# Substitutions in a minibinder against CutA

The target is the cation tolerance protein CutA from Acidobacteriota: MGADTDFIIVLTTFPIDGDADRLATALVDERLAACVNVLPPMRSIYAWKGATEQADERQLVIKTSRHRMRALETRLRELHPYDVPEFLVLSVLEGSRDYLFWVAESTK

The starting design is a 76-residue minibinder: GEEEAHPLEHITFAGLAFYLDFVGLENFTEEDRRFLKRMLRRLLRREPVSAEDWRRLDRVLDRGEEAARRRREAAQ

In silico complex, binder last:
């Protein structure tokens, strides 16, 4: 019960040459997210096959309610160009009530 | 974006009910829960809510949110 009524932030990276705005718009339009921040290009540095690699990417920050999480993940996998996209869920411990009311309304 | 911070005088029954479950009803006094039930009933019926009752709701939520914070801290 409480877990389904939590608010969450979902982090997912997106390739620099992909259409992040199209994904973000779909998630909001379908009420899977209240808001998606599409951050400016960034450098990702990671280990791959024994070497340190770099790629240019965008960070997406998705604000939504936990009860939308499964549908969000499914839809994101449909629209995301990566085979295994980042999907990290952070629980919101607290936030301003006015903002959280809005998130709940936007994703009901 | 600018849509992220809207005034909540337009909150619905479902929105308030969701938020109260997020906070946890155990974090409100019996008196405050009686007020919340009345508020939920008015919102469900789309009845007007006075400015005084909106202000009272803010104070009730303040108390419940503080109690929830203390309960979370005690559970650490």
């Amino acid at each position: 019960m409480g877990a389904d009524t939590d608010f969450i932030i979902v982090l997912t990276t997106f390739p620099i040459d992909g259409d992040a705005d199209r994904l973000a718009t779909a998630l909001v339009d379908e009420r899977l997210a209240a808001c998606v921040n599409v951050l400016p290009p960034m450098r990702s540095i990671y280990a791959w096959k024994g070497a340190t690699e770099q790629a240019d990417e965008r960070q997406l920050v998705i604000k939504t309610s936990r009860h939308r999480m499964r549908a969000l993940e499914t839809r994101l996998r449909e629209l995301h160009p990566y085979d295994v996209p980042e999907f990290l869920v952070l629980s919101v411990l607290e936030g301003s009530r006015d903002y959280l009311f809005w998130v709940a309304e936007s994703t009901k | 974006g600018e849509e992220e911070a809207h005034p909540l005088e337009h909150i619905t029954f479902a929105g308030l009910a969701f938020y109260l479950d997020f906070v946890g009803l155990e974090n409100f006094t019996e008196e405050d829960r009686r007020f919340l039930k009345r508020m939920l009933r008015r919102l469900l019926r789309r009845e007007p809510v006075s400015a005084e009752d909106w202000r009272r709701l803010d104070r009730v939520l303040d108390r419940g949110e503080e109690a929830a914070r203390r309960r979370r801290e005690a559970a650490q």

The site centers on a target helix running from R97 to E105, which includes the aromatic F101 and W102. Around it lie the target's V92–E94 loop, T5–F7, S65, H67 and K108. All structures and binding effects here are computed, and none of these binders has been made or assayed.

## E4G

Binder E4 lies in the N-terminal loop, with uncertain contacts because the starting design has no reliable placement on CutA. Predicted affinity is essentially unchanged, and the starting design stays. G4 makes no lasting contact, which may explain the indifference.

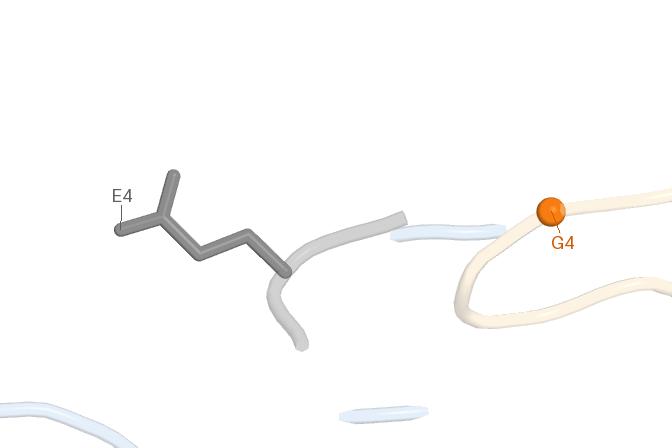
E4G in overlay, with the old side chain gray and the new orange; target residues, blue in close-ups, are too distant to draw here. Here and below, any dashes link polar atoms that lie close in one sampled model; the text counts only contacts that most of the models share.

## E4V, D21K and L61E

These substitutions alter the binder's loop, helix 1 and helix 3, respectively, at positions with no established partners. The mutant is a poorer predicted binder than the start. Its placement is also uncertain, so contacts cannot explain the loss.

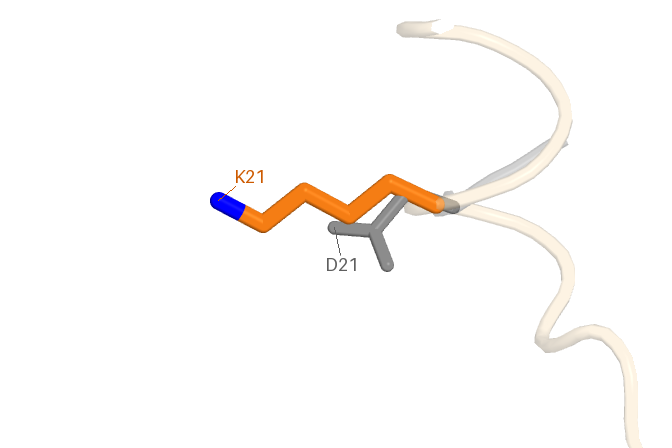
D21K in overlay, with no target residue near enough to draw.

## E3D and R69L

One substitution shortens an acidic loop residue and the other removes a positive charge from helix 3; neither old residue has known contacts. Predicted affinity is lower. No dependable binding mode emerges to suggest why.

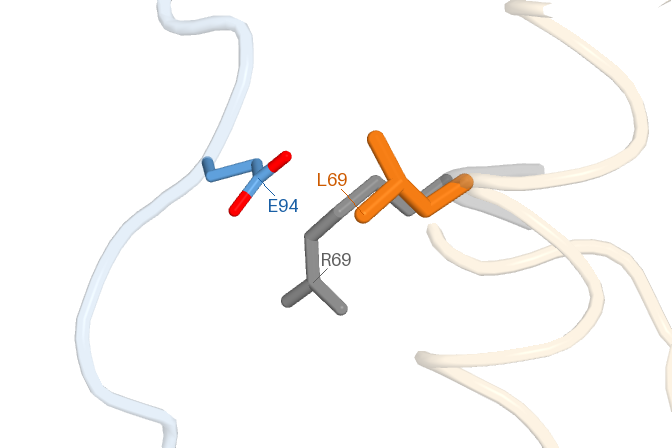
R69L with target E94.

## G15S, D58T and D62E

Helix 1 gains a small polar side chain, while helix 3 loses one acid and has another lengthened, all without known prior contacts. The result is a poorer predicted binder. It remains unplaced, leaving the cause open.

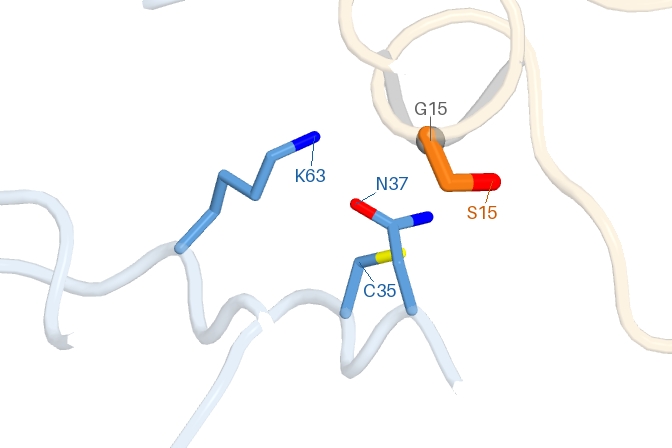
G15S in overlay with target C35, N37 and K63.

## D21R and N27A

This pair reverses a charge in helix 1 and removes a loop amide, again with no known partners. Predicted affinity falls below that of the start, which remains the best design so far. The modelled complex is too uncertain to interpret.

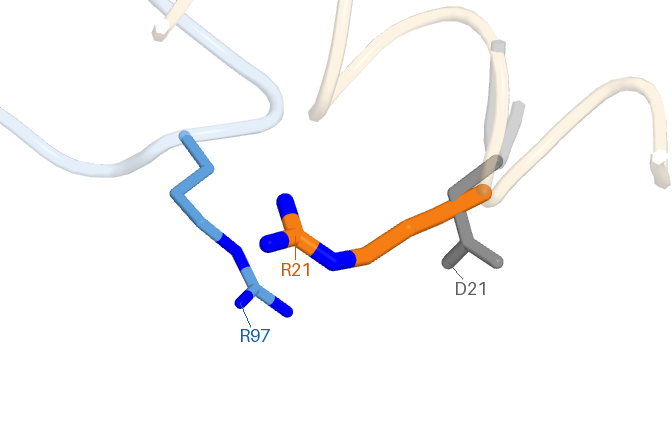
D21R in overlay with target R97.

## F18Q

In helix 1, an aromatic ring with no defined contacts gives way to a polar amide. This mutant is a better predicted binder and becomes the best design so far.

The binder now has a defined position. Q18 hydrogen-bonds to target S65 and the backbone of T5, and rests against target T5, F7 and A104. Phenylalanine's side chain cannot form these bonds, whose directionality probably helps fix the binder's orientation.

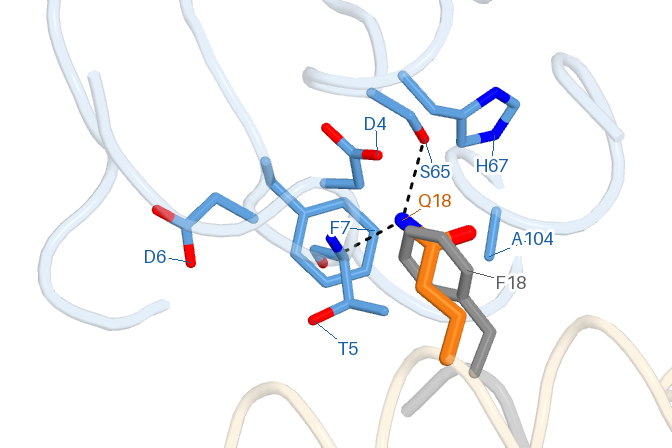
F18Q with target T5, F7, S65 and A104.

## D62S and E65K

Binder D62 and E65, in helix 3, both form salt bridges with target R97. Replacing them makes predicted affinity far lower than with F18Q alone. The binder loses its defined position, plausibly because both bridges disappear and a lysine now faces the arginine.

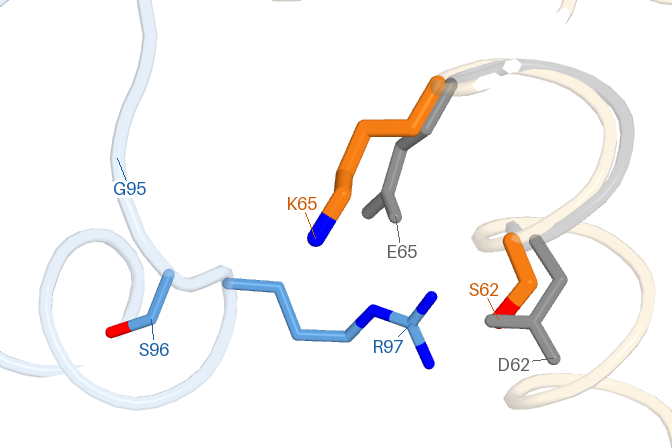
E65K and D62S in overlay with target G95, S96 and R97.

## E65R

Here only E65, one of the acids paired with target R97, changes. The mutant is a much poorer predicted binder, with no reliable placement. Charge reversal at this position is therefore damaging even with D62 intact, probably because repulsion replaces attraction.

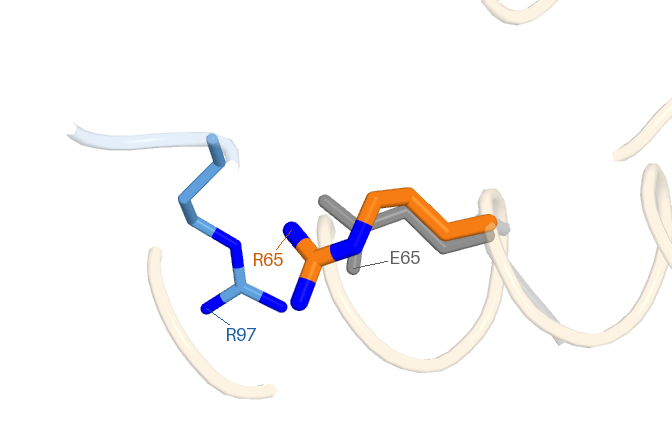
E65R in overlay with target R97.

## Q18F, F22R and L61V

Binder Q18 hydrogen-bonds to target T5 and S65, and F22, also in helix 1, lies against target F7, E94 and L100. L61 in helix 3 touches target R97 and F101. Predicted affinity is far lower with all three replaced, and docking becomes uncertain. Undoing F18Q probably contributes, though a charge beside hydrophobic residues and a shorter side chain at 61 could also hurt.

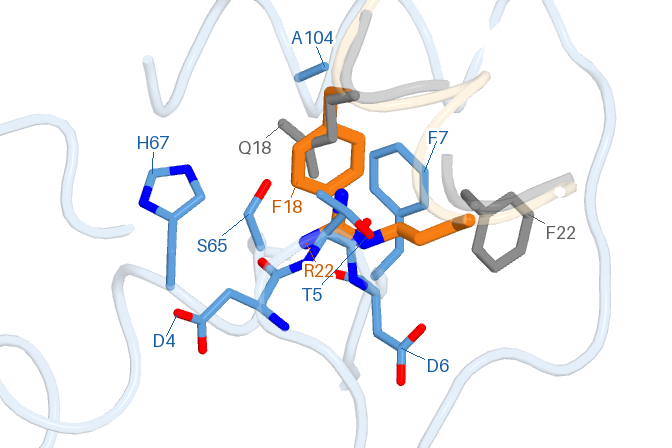
F22R and Q18F in overlay with target T5, F7, S65 and A104.

## T12S, L61I and R72M

Binder loop residue T12 hydrogen-bonds to target E105, and L61 contacts target R97 and F101. R72 in helix 3 leans on target L93 and forms a salt bridge with E94. Together the substitutions give a much poorer predicted binder that has no settled position. The lost charge or altered packing could be responsible, but the effects cannot be separated.

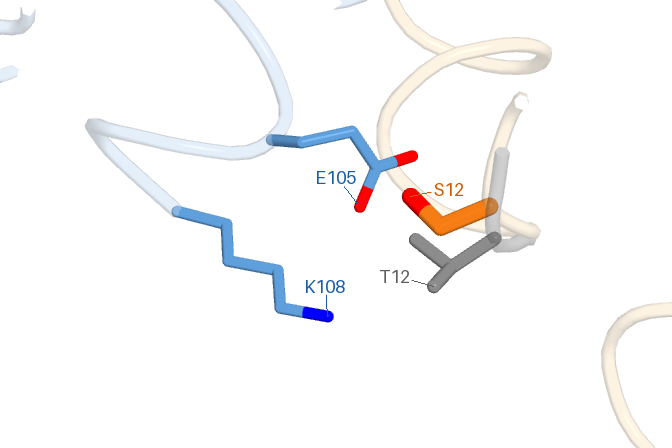
T12S in overlay with target E105 and K108.

## Y19F

Y19 in binder helix 1 sits against target R97, L100 and F101, and the substitution removes only its hydroxyl. Predicted affinity is lower, and the placement becomes unreliable. The hydroxyl seems to matter, although no hydrogen bond is identified to explain why.

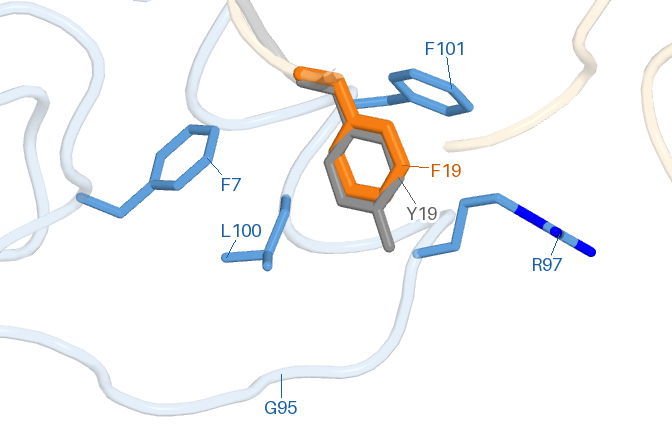
Y19F with target F7, R97, L100 and F101.

## L8I and L16F

Both leucines, one in the binder's loop and one in helix 1, touch target F101. This mutant is a far poorer predicted binder and lacks a clear binding mode. Both replacements are hydrophobic, which suggests that shape matters around this ring, though either could be at fault.

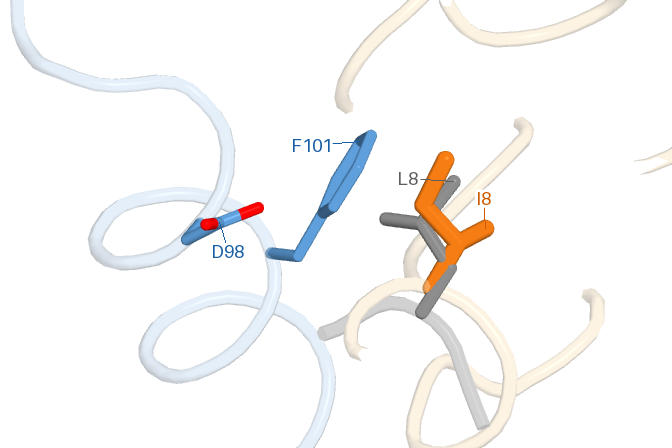
L8I in overlay with target D98 and F101.

## I11N and Y19Q

Binder loop residue I11 contacts target F101, while Y19 covers target R97, L100 and F101. With amides at both positions, predicted affinity is much lower. The binder no longer docks convincingly, perhaps because it offers too little nonpolar surface to the target helix.

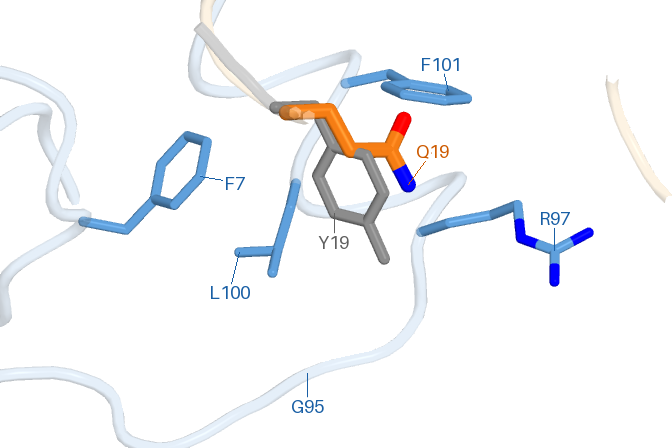
Y19Q in overlay with target R97, L100 and F101.

## E4G, L8V and G15V

In the binder's loop, E4 has no stable partner and L8 touches target F101. G15 in helix 1 only grazes target F101, A104 and E105. The combination is a better predicted binder, and all three substitutions join F18Q.

V15 packs against those three target residues, V8 keeps the contact with F101, and G4 stays free. Binder T12 loses its hydrogen bonds and packing with target E105. Valine filling the space left by glycine is the likeliest source of the gain, but no mutant isolates it.

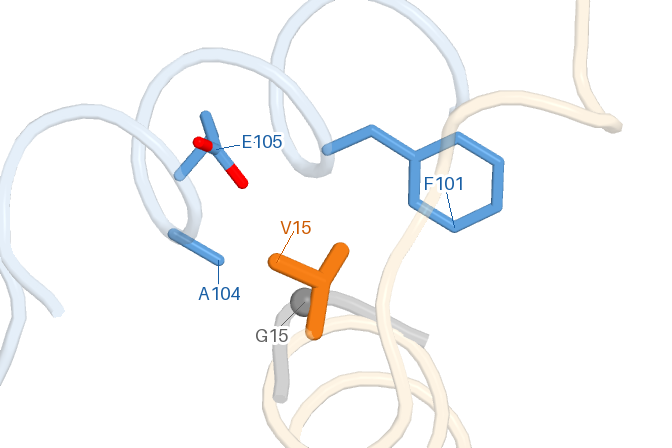
G15V with target F101, A104 and E105.

## H6L and D58N

Binder loop residue H6 has no persistent contact, whereas D58 in helix 3 forms a salt bridge with target R97. Predicted affinity is higher than for the best design so far, and both substitutions are kept.

L6 lies against target F101, W102 and E105, and its backbone hydrogen-bonds to that of target D98. N58 holds target R97 through a hydrogen bond instead. The newly engaged loop may outweigh the lost salt bridge, although neither substitution is tried alone.

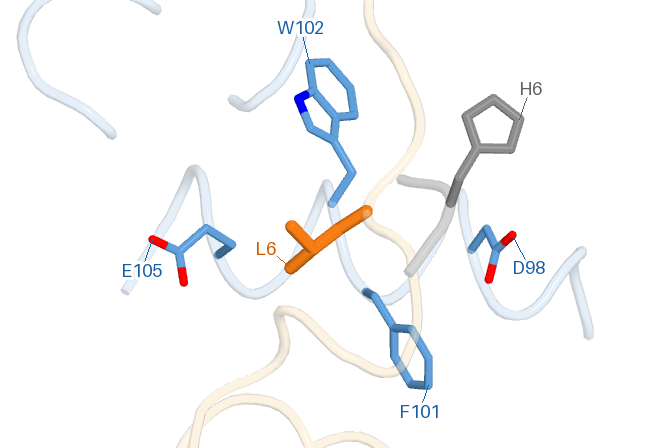
H6L in overlay with target D98, F101, W102 and E105.

## A5M and A14E

A5 in the binder's loop brushes target D98 and W102, while A14 in helix 1 has no regular partner. This mutant is a better predicted binder, and both substitutions carry forward. M5 packs against target D98, and E14 makes no lasting contact. Methionine's longer reach may explain the gain, though an indirect effect of E14 is possible.

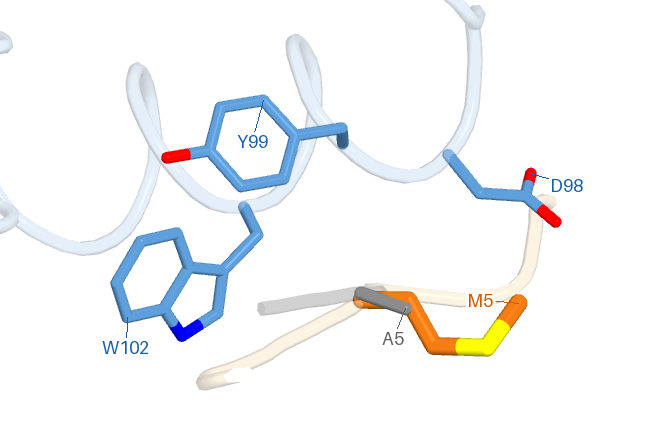
A5M with target D98, Y99 and W102.

## The design with E4G, A5M, H6L, L8V, A14E, G15V, F18Q and D58N

The best design overall is: GEEGMLPVEHITFEVLAQYLDFVGLENFTEEDRRFLKRMLRRLLRREPVSAEDWRRLNRVLDRGEEAARRRREAAQ

It is a far better predicted binder than the start, and its interface is modelled with confidence.

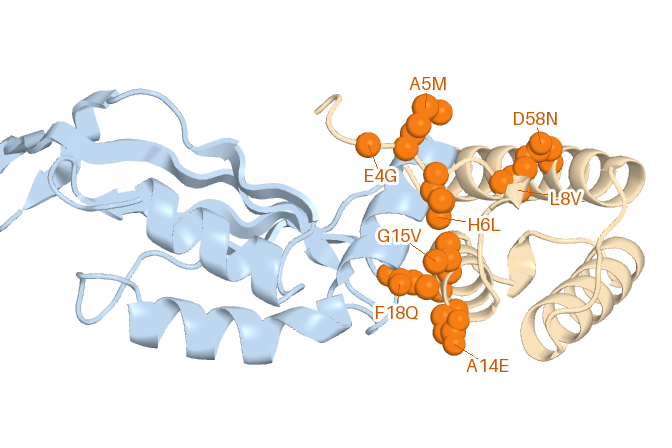
The final complex, with the target pale blue, the binder pale orange and side chains that differ from the start as orange spheres.

## What CutA wants from a binder

The predictions favor close nonpolar packing around target F101, supplied by binder L6, V8, I11, V15 and Y19. Binder F22 extends this surface to target F7, V92 and L100, while E3 and M5 rest on target W102 and D98, respectively. At binder position 18, they favor glutamine, which can hydrogen-bond to target T5 and S65.

Helix 3 supplies complementary polar groups. Acidic D62 and E65 and the amide of N58 meet target R97, while basic R69 and R72 pair with target E94.

Single substitutions argue against a positive charge at binder position 65 and against phenylalanine at 18 or 19. Combined substitutions suggest, less directly, avoiding polar replacements for I11, Y19 and F22, extra bulk at 16, and loss of the charge at 72.